The target is large ribosomal subunit protein uL18 from Nitrosomonas.

Target sequence: MLLNTKQMRLRRAKATRIKIGNSRQFRLSVHKSNNHIYAQILDPSSNRVIVSASTVEAEVKKQYPSGGTIEAAKYVGHLVAKKSIESQIYEVAFDRSGFKYHGRIKALADAARSAGMKF

Starting minibinder: QSEREQAIDNLRIAIPAALDMAMDVLRREAGEEEEDEDDDGPPTAQNVLDLLEIIRQQVLIILAQ

A model of the two together, with the target as the first chain:
Amino acid sequence: MLLNTKQMRLRRAKATRIKIGNSRQFRLSVHKSNNHIYAQILDPSSNRVIVSASTVEAEVKKQYPSGGTIEAAKYVGHLVAKKSIESQIYEVAFDRSGFKYHGRIKALADAARSAGMKF
Amino acid sequence: QSEREQAIDNLRIAIPAALDMAMDVLRREAGEEEEDEDDDGPPTAQNVLDLLEIIRQQVLIILAQ
Repeated sequence: MLLNTKQMRLRRAKATRIKIGNSRQFRLSVHKSNNHIYAQILDPSSNRVIVSASTVEAEVKKQYPSGGTIEAAKYVGHLVAKKSIESQIYEVAFDRSGFKYHGRIKALADAARSAGMKF
Repeated sequence: QSEREQAIDNLRIAIPAALDMAMDVLRREAGEEEEDEDDDGPPTAQNVLDLLEIIRQQVLIILAQ
């Protein structure tokens, strides 16, 4: 028995709603270079940055002169989570930007979770 | 105003990030540096382009004020 036109429209609407739901979640976007790590909370609708934290910040450089380390990544993870929670954003999708979930990326993510973010 | 100030603060991070990553991509393609052993993988040109788009959006926010 063939699906009628109404049922086909409902299936397509459901798939679109799932995409919209995923795009409604804030993103914790992480990037790294050899010497630094960068984390940003992005608004899903506009790609607007709500908060950011990085080893390039003066306060972070003061405490972690070498920004390419696991310890610096942990600090940035705590810092971005603190800023995010202060903006009342507790739950995000983690976006590792094509980097492996390992090393500094993992350290940042684990620290952000420890500071109270959910992802 | 608060939106403008936030966009400026975000640019203070995003611009050095984009430059640093772009330099890593170029050094890697030129063979000028050894691969880091932390297994995070190197940045890609797409990572740089994604960050440049974020920078463009912050500039637009500032100019709209």

None of these binders was made or assayed, so all structures and outcomes are computed predictions.

The first step was Met21Tyr, in binder helix 1, where the methionine rested against target His31. The modelled interaction got weaker, and Met21 stayed. The variant could not be placed reliably on the target, so there were no trustworthy contacts to explain why.

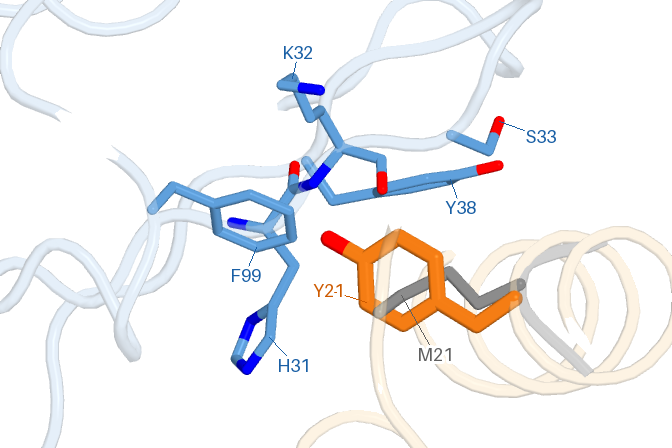
Met21Tyr overlaid on the earlier pose near target His31 and Phe99, with the old side chain gray, the new one orange and target residues blue. Only one of the repeated predictions is pictured each time, with dashes for its possible hydrogen bonds; some don't hold up in repeat predictions, and the text doesn't count them.

Pro16Ala replaced a helix 1 proline that only grazed target Tyr38. This made the modelled interaction much stronger, and the change was kept. Alanine hardly reached Tyr38 either, but binder Asn10 gained contact with target Val51 and hydrogen bonds to the backbone of Ile50 and Ser52, while binder Glu3 lost its salt bridge to target Arg48. Proline disrupts helical hydrogen bonding, so removing it probably let the helix sit better against the target strand.

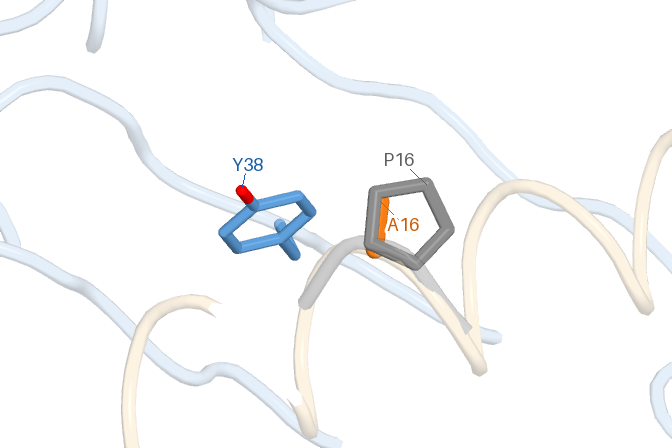
Pro16Ala beside target Tyr38, with the old binder overlaid on the new pose.

Next door, Ala17Met lengthened a side chain that touched target Tyr38. The modelled interaction strengthened, and this became the best design so far. Met17 reached target Lys32, Ser33, His36 and Ile37 as well as Tyr38. The binder shifted, bringing its Ile13 and Ala14 against Tyr38 and its Ala16 against target Val56. The flexible, nonpolar methionine seems to have filled space that alanine left empty.

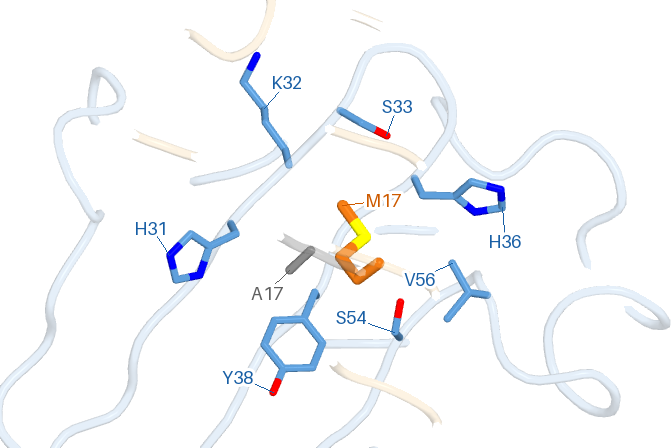
Ala17Met among target Lys32, Ser33, His36 and Tyr38.

Ile13Phe put a ring where the helix 1 isoleucine met target Tyr38 and Glu57. The result was a much weaker modelled interaction, and the change was dropped. Phe13 touched target Tyr38, Gln40 and Ser52 through Ser54, but binder Asn10 lost the contacts it had gained with Pro16Ala. The ring's bulk may have levered Asn10 away from the strand.

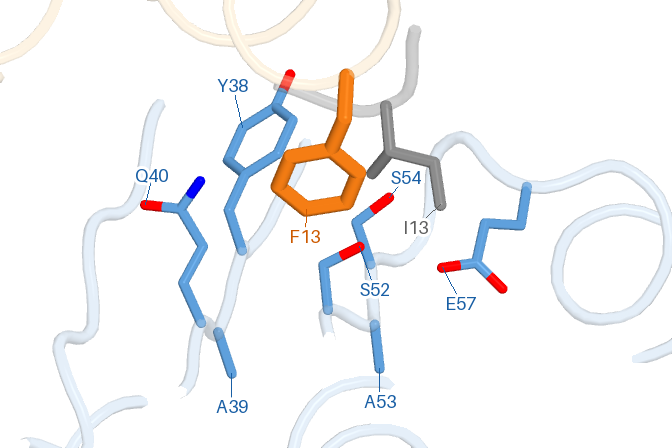
Ile13Phe with target Tyr38, Gln40, Ser52 and Glu57.

Ser2Thr+Glu32Leu+Glu35Asp+Asp39Glu altered the start of helix 1 and the binder's long loop. Of the old residues, only Asp39 reached the target, brushing His102. The modelled interaction came out stronger, and all four changes were carried forward. Glu39 settled against His102, binder Asp38 formed salt bridges with target Lys32 and Arg104, and binder Arg28 hydrogen-bonded to target Asn34. The acidic loop may have fitted this basic patch better, though no single change can be credited.

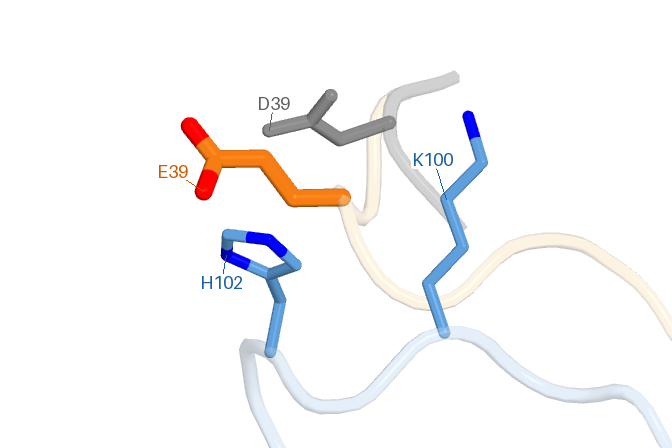
Asp39Glu near target Lys100 and His102.

Ile13Gln offered a polar side chain in place of the isoleucine lying against target Tyr38 and Glu57. It weakened the modelled interaction and was not kept. Gln13 hydrogen-bonded to target Ser52, Ser54 and Glu57, but binder Ala14 and Leu51 lost contact with Tyr38. The new bonds probably did not repay the cost of taking an amide out of water and loosening the nonpolar packing.

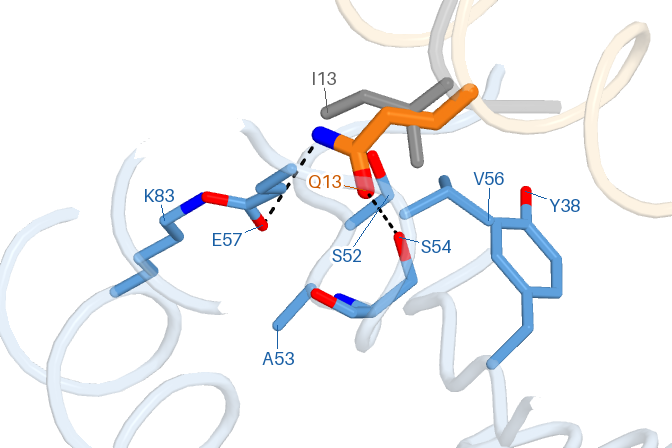
Ile13Gln with target Tyr38, Ser52, Ser54 and Glu57.

Glu3Tyr changed an early helix 1 residue that by now only skimmed target Arg48. The modelled interaction was essentially unchanged, so Glu3 remained. Tyrosine made equally marginal contact, suggesting that this position contributed little.

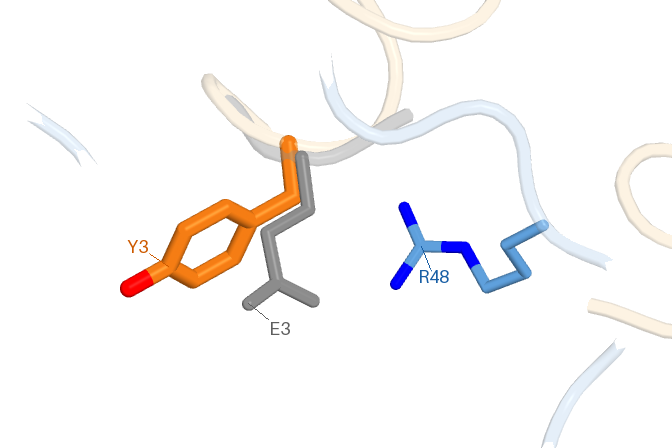
Glu3Tyr beside target Arg48.

The next step was Ala16Glu+Glu39Asp+Asn47Ser+Gln58Phe. Ala16 had touched target Val56, and Glu39 target His102. In helix 2, binder Asn47 had hydrogen-bonded to the backbone of target Ser97, and Gln58 to that of target Asn47 and Val49. The modelled interaction became far weaker, and the set was discarded. Glu16 and Asp39 made salt bridges to target Lys61 and Arg104 respectively, but Ser47 and Phe58 lost the backbone bonds, and binder Asn10 lost those to target Val49 and Ile50. These losses plausibly outweighed the new charge pairs.

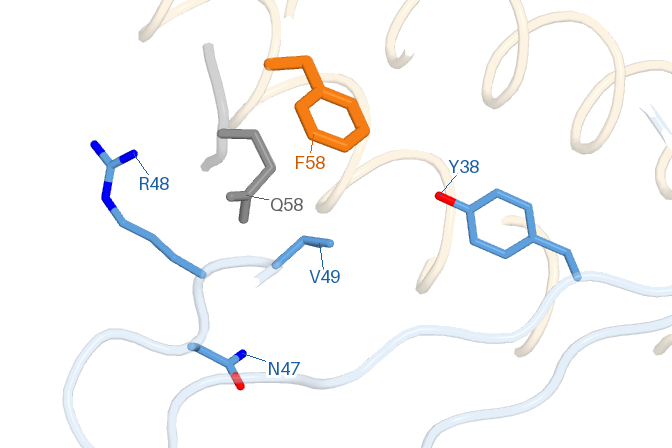
Gln58Phe near target Asn47, Arg48 and Val49.

Asp24Ser+Arg28Thr+Glu33Tyr+Pro43Asp covered late helix 1 and the loop. The first three old residues hydrogen-bonded to target Asn34, while Pro43 lay against target Ser33 and Phe99. Compared with the best design so far, the modelled interaction was much weaker. Ser24, Thr28 and Tyr33 made no lasting contact, Asp43 only grazed target His31, and the binder moved. Losing the polar network around Asn34 was a likely cause, though losing the proline may also have mattered.

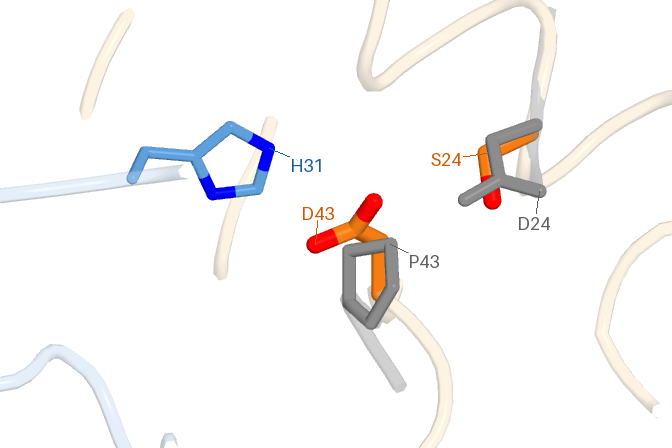
Pro43Asp and Asp24Ser with target His31, the old binder overlaid on the new pose.

Arg28Thr+Glu33Asn+Asp40Glu+Gln58Val involved two of those partners of target Asn34, the backbone-bonding Gln58, and loop residue Asp40. That aspartate paired with target Lys32 and hydrogen-bonded to the backbone of Lys100, Arg104 and Ile105. The modelled interaction weakened sharply, and nothing was kept. Thr28 and Asn33 let go of Asn34, Val58 merely touched target Val49, and Glu40 turned to target Arg96 and Gly98 in a shifted pose. Glutamate may be too long for the aspartate's niche, but this step did not isolate it.

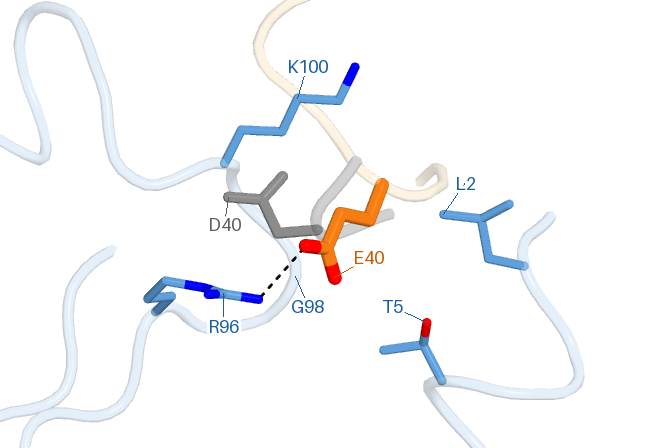
Asp40Glu near target Arg96, Gly98 and Lys100, with the old binder overlaid on the new pose.

Glu33Ser, on its own, shortened a loop residue that hydrogen-bonded to target Asn34. The modelled interaction held about steady, and Glu33 stayed. Serine made no stable contact, so that bond appeared dispensable, and its loss alone probably did not explain the previous two outcomes.

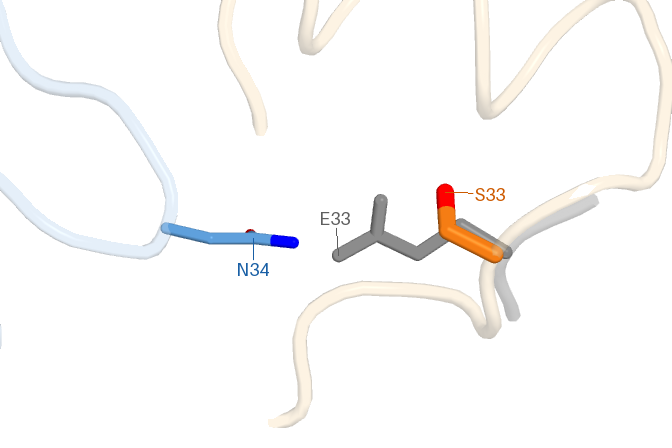
Glu33Ser near target Asn34.

Arg28Lys exchanged another partner of target Asn34 for a residue of the same charge. Here the modelled interaction got weaker, so arginine was retained. Lys28 found no regular partner, binder Glu33 lost its bond to Asn34, and binder Asp40 lost its salt bridge to target Lys32. Arginine's reach and hydrogen-bonding geometry apparently supplied something that charge alone could not.

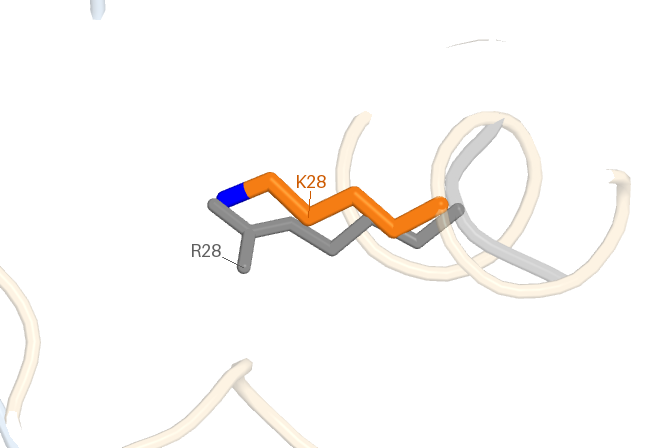
Arg28Lys, with the old binder overlaid on the new pose and no target residue close enough to draw.

In Ala7Ile+Asp24Asn+Asp40Glu+Gln58Ile, the old Ala7 only brushed target Arg48, whereas Asp24 bonded to target Asn34, Asp40 to target Lys32 and nearby backbone, and Gln58 to the backbone of target Asn47 and Val49. A much weaker modelled interaction ruled the set out. The pose shifted, Ile7 and Asn24 had no steady partners, Glu40 again went to target Arg96 and Gly98, and Ile58 only touched Val49. Even conservative swaps may upset such precise polar contacts, although the blame cannot be divided among them.

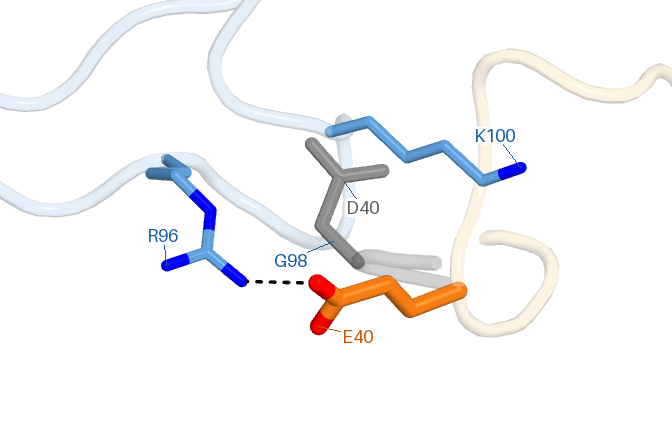
Asp40Glu with target Arg96, Gly98 and Lys100, the old binder overlaid on the new pose.

Met21Trp enlarged the helix 1 residue resting on target His31. The modelled interaction grew far weaker, and methionine stayed. Trp21 kept His31 and added target Phe99, but the binder shifted, pulling its Ile13 and Ala14 off target Tyr38 and its Met17 off target Lys32. Together with Met21Tyr, this suggested that the site had little room for a large, rigid ring.

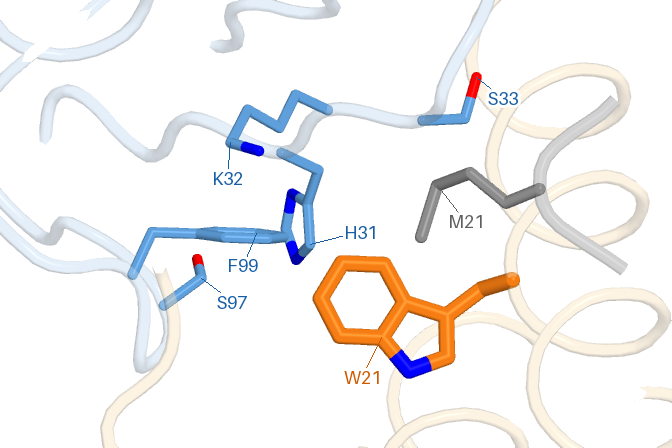
Met21Trp near target His31 and Phe99.

Met17Val shortened the side chain spanning target Lys32, His36, Ile37 and Tyr38. This left the modelled interaction weaker than in the best design so far. Valine retained only Tyr38, and binder Ala16 and Arg28 lost target Val56 and Asn34 respectively. Like the original alanine, it was presumably too short to fill the space.

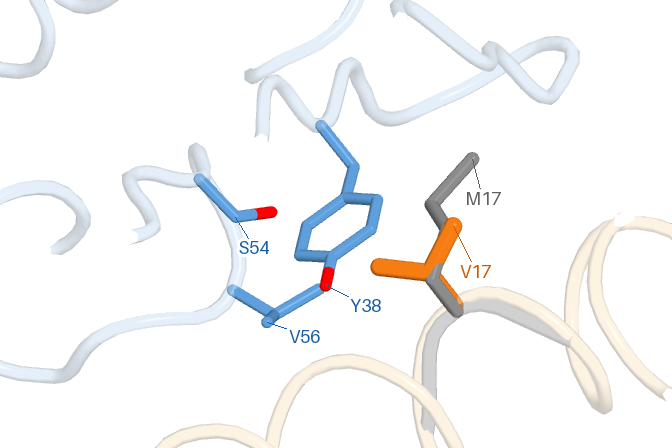
Met17Val near target Tyr38, Ser54 and Val56, with the old binder overlaid on the new pose.

Ala14Phe+Met17Glu+Ile61Arg+Gln65Arg changed two helix 1 residues touching target Tyr38, along with Ile61, which leaned on target Arg48, and the terminal Gln65, which skimmed it. The modelled interaction was greatly weakened, and the changes were dropped. In a shifted pose, Phe14 met target Val49, Glu17 hydrogen-bonded to target His31 and Gln40, and the arginines made little or no contact. Binder Asn10 lost part of its hold on the strand, perhaps because bulk and charge near Tyr38 displaced the helix.

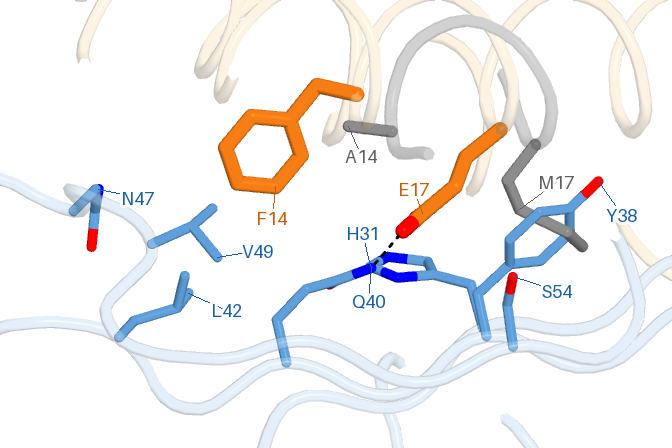
Met17Glu and Ala14Phe among target His31, Tyr38, Gln40 and Val49.

The best design overall carried Ser2Thr+Pro16Ala+Ala17Met+Glu32Leu+Glu35Asp+Asp39Glu. Its interface was confidently predicted, and its modelled interaction was much stronger than that of the starting design.

Final sequence: QTEREQAIDNLRIAIAMALDMAMDVLRREAGLEEDDEDEDGPPTAQNVLDLLEIIRQQVLIILAQ

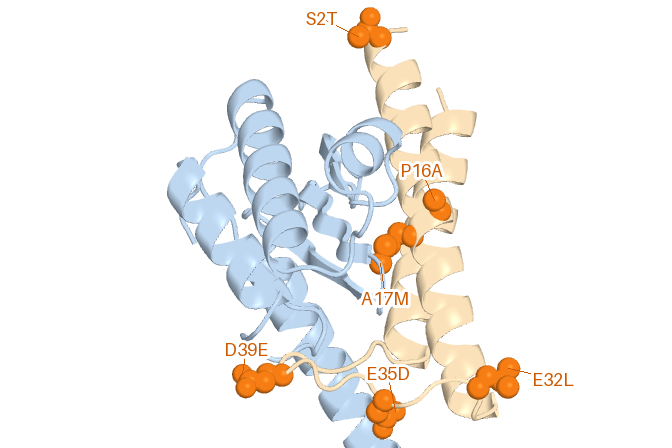
The final complex, with the target pale blue, the binder pale orange and side chains that differ from the start as orange spheres.

Against this target, the predictions favor a first helix fitted closely around target Tyr38. On the binder, that means alanine rather than proline at 16, a long, flexible, nonpolar methionine at 17, isoleucine at 13, and Asn10 placed to hydrogen-bond with the target strand's backbone. Methionine at 21 suits target His31, and Arg28 suits target Asn34.

Other preferences are less certain because they rest on combined changes. They are Asp24 beside target Asn34, Pro43 against target Phe99, an acidic Asp38, Glu39 and Asp40 stretch facing target Lys32, His102 and Arg104, and amides at binder positions 47 and 58 to bond with the target backbone. Positions 3 and 33 tolerated the single changes tried.

The predictions disfavor aromatic rings at 13 and 21, glutamine at 13, short side chains at 17 and lysine at 28. They also argue against gaining contacts at one position at the cost of the packing around target Tyr38 or the backbone hydrogen bonds made by binder Asn10.